Sequence edits in a minibinder against a DNA polymerase beta domain protein region

The target was a DNA polymerase beta domain protein region from Fusobacteriaceae.

Target sequence: MINLRKINLLRDKLQILYNAERVYVFGSYAWGEPTEDSDLDILVISNKFKELSLGKRIAKATDILFDLDFPVDLVVETSEEFNLSKNTRGSLESYVDSKGVVLHG

Starting binder sequence: NNEAEKEGKVSPAGRRKIRKKIREVNKLFEEAEEAEDEEESKAIEKKFRKKLRELRNLMKKYGVSKRHAAKILETKERIFRDSQ

Predicted structure:
């Protein structure tokens, strides 16, 4: 399992890279029972690269994610995208809003 | 031995080579978005497949864990598809 020091390091680097409004952990590390096979699931709320496609926003974190030496699922959304989607019952964003662990913000 | 190869054991030289290859792959996302016809898109996809295979081989060579390498490759595949 990934340790808290690596998670905090990731948080610090992502908040700086994205000028993040908020960084969440979601999935098994937030509300489940992570195993040795669990990826770390991270959602970043940021408007910094709003003109870029979702994939290109994630590509900005390439070196950070590689240097962590741990598999991370990264989602990057604008505040508007997150706020709109969290109003849909059963959406990922609704679960993140209600059950996510806030690392920053 | 092979069981001793774990997360965070990639040499500095290996890390530099892998990061350079990842940036080469990332450049193909822009080329894919800017492609103007199907023939150009197919040529870019062929380059992408080659670069992705090279990246996979480098990660294996320098001991990136299978799970970490798989996640990196899956993410690049998804981004590439979204760039077309």
């Amino acid at each position: 399992m990934i340790n808290l020091r690596k998670i905090n390091l990731l948080r610090d680097k992502l908040q700086i890279l994205y000028n993040a409004e908020r960084v969440y952990v979601f999935g098994s590390y937030a509300w489940g029972e992570p195993t040795e096979d669990s990826d770390l699931d991270i959602l970043v709320i940021s408007n910094k690269f709003k003109e870029l496609s979702l994939g290109k926003r994630i590509a900005k974190a390439t070196d950070i994610l590689f240097d962590l030496d741990f598999p991370v699922d990264l989602v990057v959304e604008t505040s508007e995208e997150f706020n709109l989607s969290k109003n849909t019952r059963g959406s990922l964003e609704s679960y993140v809003d209600s059950k996510g662990v806030v690392l920053h913000g | 031995n092979n069981e001793a190869e774990k997360e965070g054991k990639v040499s500095p030289a290996g890390r530099r080579k892998i990061r350079k290859k990842i940036r080469e792959v990332n450049k193909l996302f822009e080329e894919a978005e800017e492609a103007e016809d199907e023939e150009e898109s197919k040529a870019i996809e062929k380059k992408f497949r080659k670069k992705l295979r090279e990246l996979r081989n480098l990660m294996k060579k320098y001991g990136v864990s299978k799970r970490h390498a798989a996640k990196i490759l899956e993410t690049k595949e998804r981004i590439f598809r979204d760039s077309q």

All structures and binding changes described here were computed by a predictive model rather than measured.

The first step applied R19Y+F29L to the starting binder, which served as the current lead. Binder R19 had rested against target D63 and formed a salt bridge with D67, while F29 had no stable contact. Predicted engagement of the target waned sharply. The variant could not be placed reliably, so its contacts were unknown. Removing a positive charge beside two aspartates was one plausible cause.

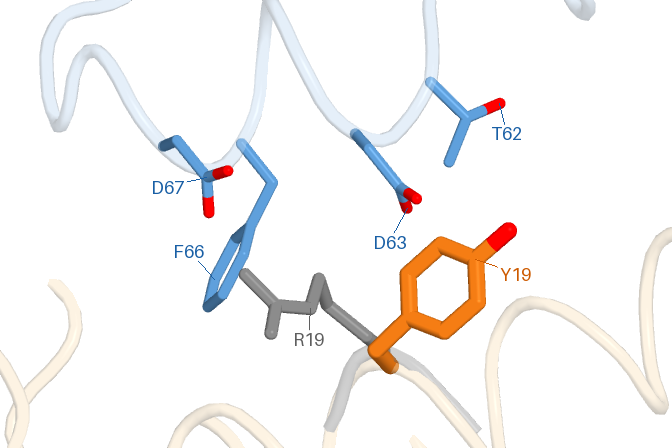
R19Y near target T62, D63, F66 and D67, overlaid on the earlier pose, with the old side chain gray, the new one orange and target residues blue. Only one of the repeated predictions is pictured each time, with dashes for its possible hydrogen bonds; the description keeps to bonds found in a majority of the models.

The next step was R23P+R67K. Binder R23 had paired with target D63, and R67 had paired with D39, touched D37 and P71, and hydrogen bonded to the backbone of E36 through S38. Relative to the current lead, the edits greatly weakened the modelled association. No dependable binding mode emerged. Proline may have disrupted the second helix, and lysine offers fewer hydrogen bond donors than arginine.

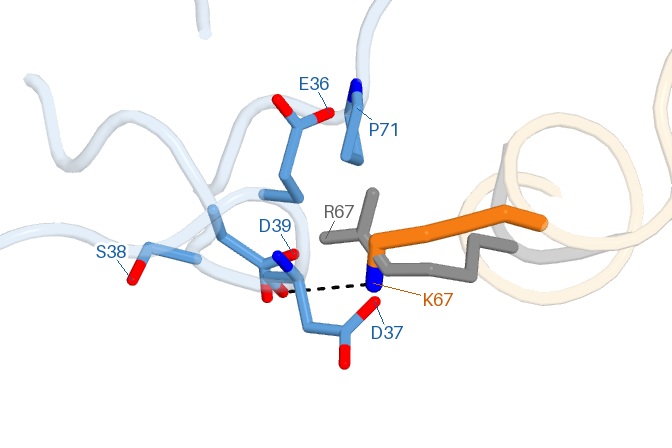
R67K beside target E36, D37, S38, D39 and P71.

E7Y+K71E changed binder E7, which made no lasting contact, and K71, which lay along target P71 and V72 and bridged D39 and D73. The pair appeared to hurt predicted binding severely. Its placement was uncertain, but a glutamate between two target aspartates would be expected to be repelled.

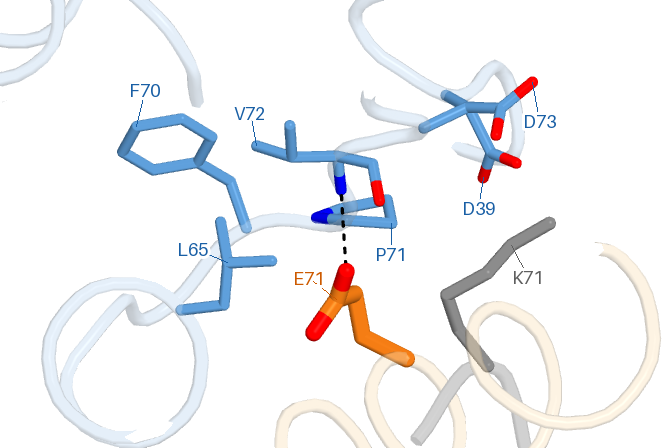
K71E with target D39, L65, F70, P71, V72 and D73.

R67E+H68V altered neighbors in the binder's fourth helix. R67 had engaged the target's acidic loop, and H68 had hydrogen bonded to the L65 backbone while touching F66 and D69 through P71. The computed verdict was strongly unfavorable. The model found no convincing arrangement. Charge reversal near target D39 and loss of the histidine's hydrogen bond could both have contributed.

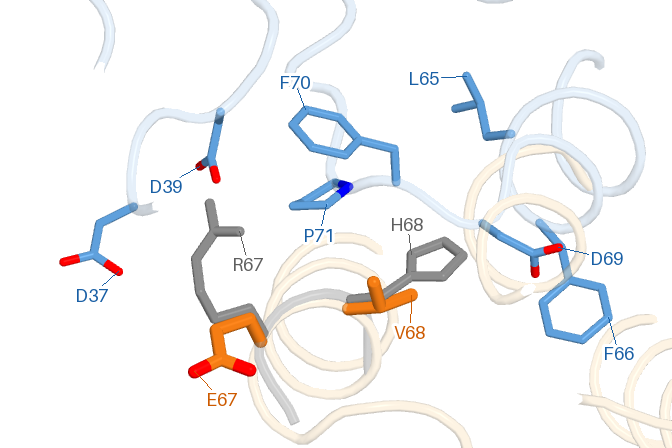
R67E+H68V overlaid on the earlier pose, with target D37, D39, L65, F66, D69, F70 and P71.

In E7V+R15K+I72L, binder E7 had been away from the interface, R15 had paired with target D67 and D69, and both R15 and I72 had touched F66. Predicted engagement waned. The complex was too uncertain to interpret, although lysine may have reproduced the arginine's contacts poorly.

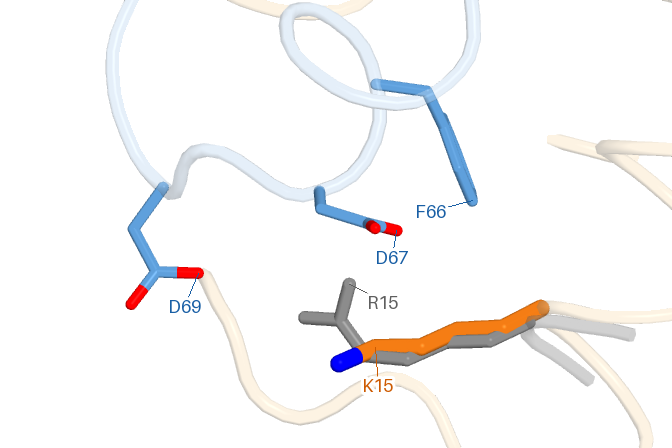
R15K near target F66, D67 and D69.

E33I+K71N+K76R replaced binder residues that had paired with target K56, bridged D39 and D73, and hydrogen bonded to T62, respectively. The modelled association was much weaker than that of the current lead. No reliable geometry was obtained. Removing charged partners from two separate parts of the interface was a likely cost.

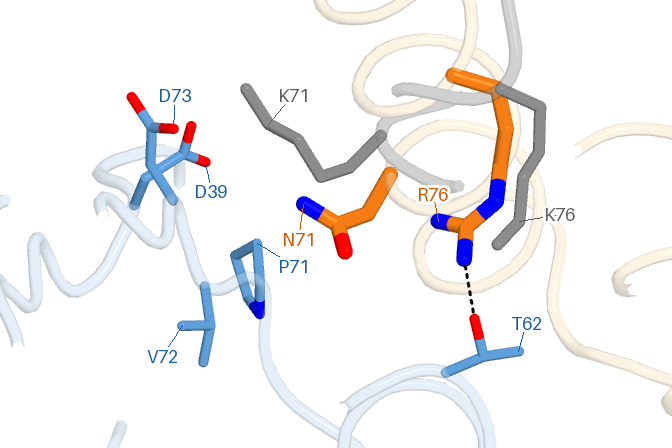
K71N and K76R with target D39, T62, P71, V72 and D73.

I18Y+F29Y+E33Y introduced three tyrosines. Binder I18 had leaned on target F66, F29 had no regular partner, and E33 had paired with K56. The combination seemed to hurt predicted binding badly. Its position on the target was unresolved, leaving crowding near F66 and the lost charge pair as possible explanations.

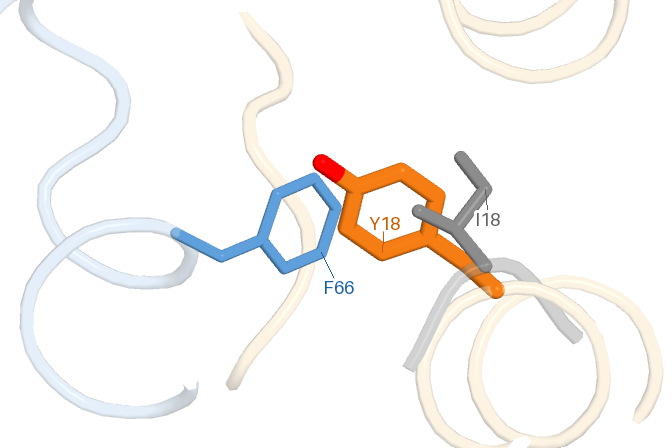
I18Y beside target F66, overlaid on the earlier pose.

E33R+K71R+I79V changed the binder's partners for target K56, the D39 and D73 pair, and G55, respectively. The computed verdict was markedly unfavorable. Again the binder had no trustworthy placement. R33 would have faced a like charge in target K56, though the two conservative edits could not be cleared.

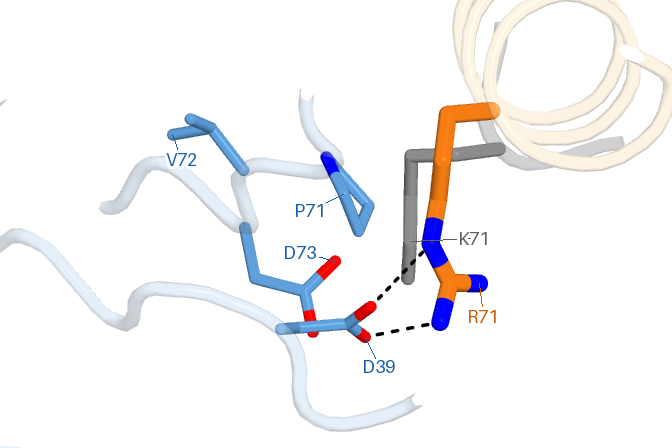
K71R with target D39, P71, V72 and D73.

E7T+K76F replaced binder E7, which had no persistent contact, and K76, which had hydrogen bonded to target T62. Predicted engagement intensified greatly, and the variant became the current lead. T7 stayed off the interface, while F76 lay against T62. Binder I72 gained contact with target L65, and D82 formed hydrogen bonds to S53 and the G55 backbone. Binder R19 and R23 lost target D63, and V64 lost F66. A nonpolar ring probably suited the threonine's methyl group and its surroundings better than a charged amine, although K76F was not tested alone.

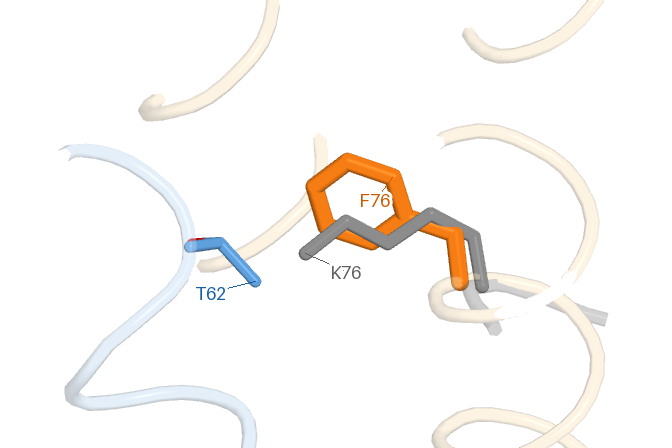
K76F against target T62.

On this new background, H68K+I72W changed binder H68, which had bonded to the target L65 backbone and touched F66, D69 and F70, and I72, which had contacted L65 and F66. The edits greatly weakened the modelled association. K68 bonded to the F66 and L68 backbones but lost the histidine's packing, and W72 touched T62 and L65 instead of F66. Binder K71 and I79 also shed contacts, suggesting that the bulky indole or the flexible lysine had unsettled the fourth helix.

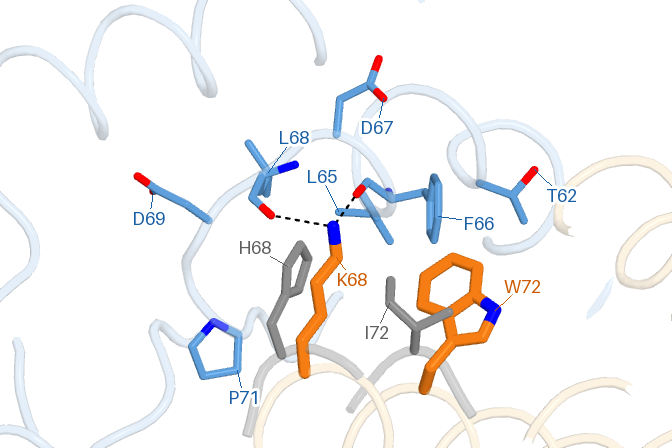
H68K+I72W among target T62, L65, F66, D67, L68, D69 and P71.

In R15K+E74P, binder R15 had touched target F66 and held D67 through a salt bridge and a backbone hydrogen bond, while E74 had sat near the like charge of D73. The pair appeared to hurt predicted binding heavily. Neither new residue kept a stable contact, and binder D82 lost target S53, although M59 and V64 reached F66. Any relief of repulsion was probably outweighed by losing the arginine or placing proline within a helix.

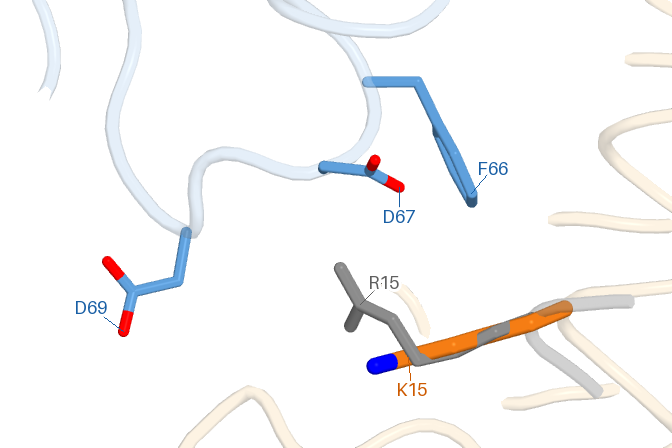
R15K with target F66, D67 and D69.

I18Q+I22V+K71M altered two binder isoleucines that rested on target F66 and the lysine that bridged D39 and D73. The computed verdict was strongly unfavorable. No credible complex resulted. The edits would have reduced nonpolar cover over F66 and removed the charge facing both aspartates, and either could have mattered.

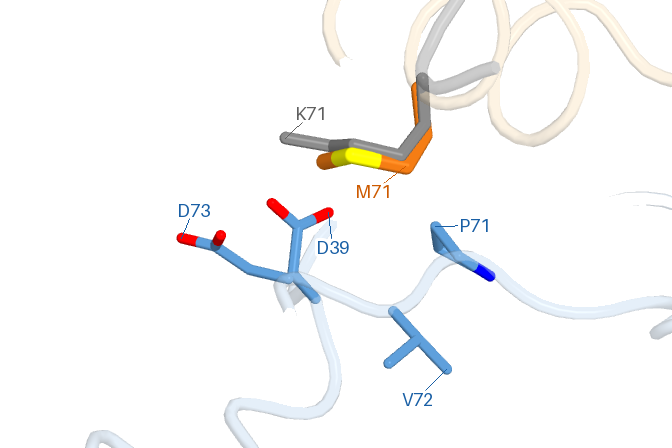
K71M beside target D39, P71, V72 and D73.

E30D+I72L changed binder E30, which had only grazed target K56, and I72, which had contacted L65 and F66. Predicted engagement intensified, and this variant became the current lead. D30 formed a salt bridge with K56, and L72 kept both hydrophobic contacts. Binder E33 also gained a hydrogen bond to target S53, and K71 settled against D39. The shorter acid may have placed its charge better. I72L had also been part of an earlier losing combination, so its own contribution remained unclear.

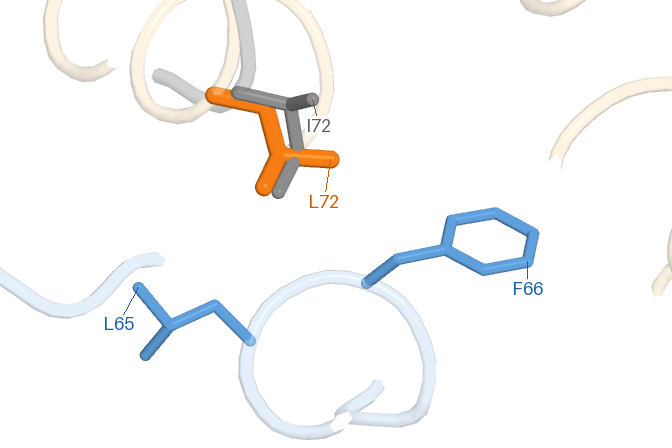
I72L against target L65 and F66.

R15L+D82L replaced binder R15, which had touched target F66 and paired with D67, and D82, which had bonded to the G55 backbone. Relative to the current lead, the modelled association weakened. L15 kept F66 and L82 touched L54 and G55, but both polar interactions disappeared. Binder H68 gained a backbone bond to target F66 while losing F70, and K71 lost V72. Nonpolar contact apparently did not compensate at these sites.

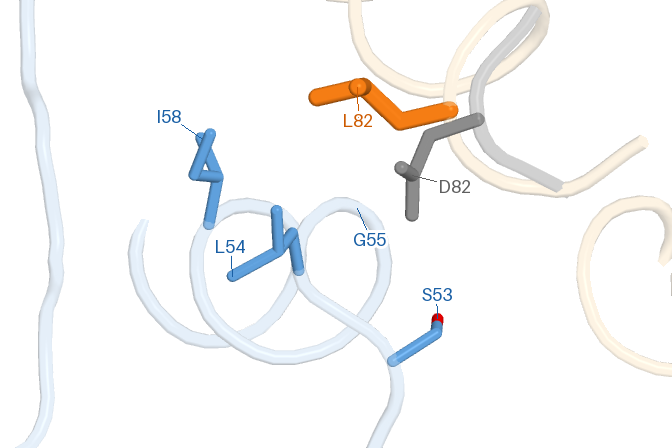
D82L with target S53, L54, G55 and I58.

R15Y+D30N+R67K changed the binder residues that formed salt bridges with target D67, K56 and D39, respectively. The combination seemed to hurt predicted binding. Y15 still touched F66 and hydrogen bonded to D67, and N30 hydrogen bonded to K56. K67 touched D37 and P71 and bonded to the E36 backbone, but did not pair with D39. All three salt bridges were gone, and hydrogen bonds were probably weaker substitutes.

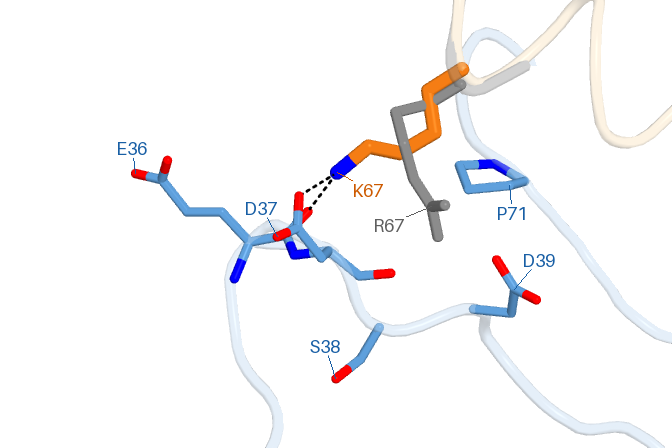
R67K near target E36, D37, S38, D39 and P71.

In R19K+M59F+S83V, binder R19 had touched target F66 and paired with D67, while M59 and S83 had no consistent partners. The computed verdict was favorable, and the variant became the current lead. K19 preserved both interactions, F59 reached F66 from the third helix, and V83 lay against K56, although binder E33 lost its bond to S53. The gain plausibly came from adding nonpolar contact while keeping the charge pair, but no edit was isolated.

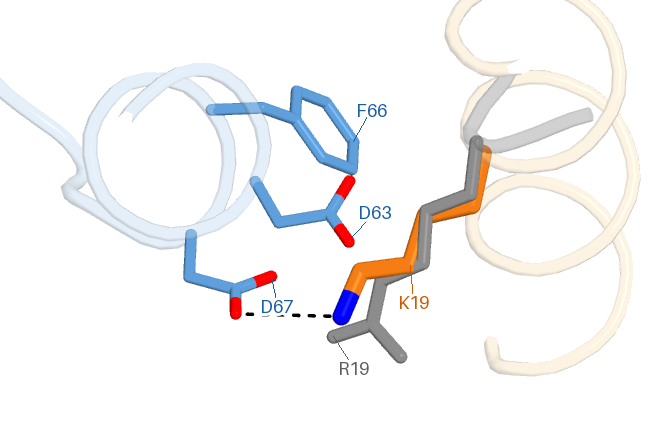
R19K with target D63, F66 and D67.

E33G+D82V replaced binder E33, which had paired with target K56, and D82, which had bonded to S53 and the G55 backbone. Predicted engagement waned sharply. G33 made no stable contact, V82 merely touched G55, and binder V83 lost K56. Binder R67 gained contacts with target E36, S38 and P71. Losing both acids probably loosened the hold on the region from S53 to K56, and glycine may also have destabilized the helix.

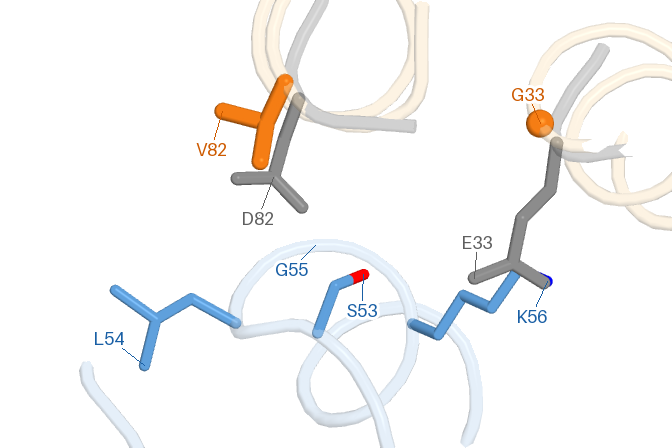
E33G+D82V with target S53, L54, G55 and K56.

H68N+L72Y changed binder H68, which had bonded to the target L65 and L68 backbones and nestled among F66, L68, D69 and F70, and L72, which had contacted L65 and F66. The edits greatly weakened the modelled association. N68 bonded only to D69, Y72 kept only F66, and binder K71 no longer lay against D39. As with H68K+I72W, the site seemed to fit histidine and a compact aliphatic neighbor better than these replacements.

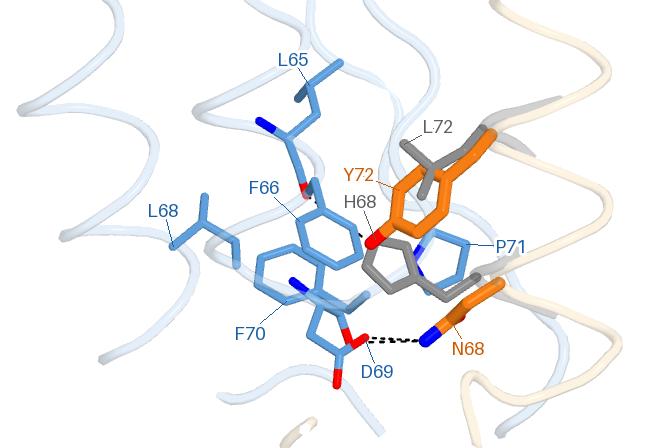
H68N+L72Y among target L65, F66, L68, D69, F70 and P71.

The best design overall carried E7T+R19K+E30D+M59F+I72L+K76F+S83V. It had a confidently modelled interface and was predicted to bind far better than the starting binder.

Final binder sequence: NNEAEKTGKVSPAGRRKIKKKIREVNKLFDEAEEAEDEEESKAIEKKFRKKLRELRNLFKKYGVSKRHAAKLLETFERIFRDVQ

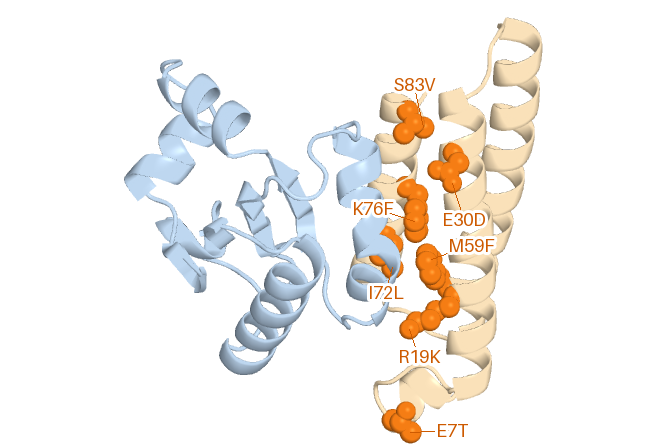
The final complex, with the target pale blue, the binder pale orange and side chains that differ from the start as orange spheres.

Because every step combined edits, the preferences at single positions were inferences. The predictions favored nonpolar cover over the target helix: binder I18, I22, F59 and L72 around F66, F76 on T62, and F29 and I79 near A59. Binder H68 linked this patch to the adjacent target loop through packing and backbone hydrogen bonds, and N26 bonded to T62.

Around that core, the predictions favored complementary charges. Binder R15 and K19 faced target D67, R67 faced D39, K71 bridged D39 and D73, and R78 also paired with D73. At the other end, binder D30 and E33 paired with target K56, V83 rested against it, and D82 bonded to S53 and the G55 backbone. The predictions disfavored variants that neutralized or reversed these charges, exchanged R15 or R67 for lysine, replaced H68, put a large aromatic residue at binder position 72, or introduced proline or glycine into the interface helices.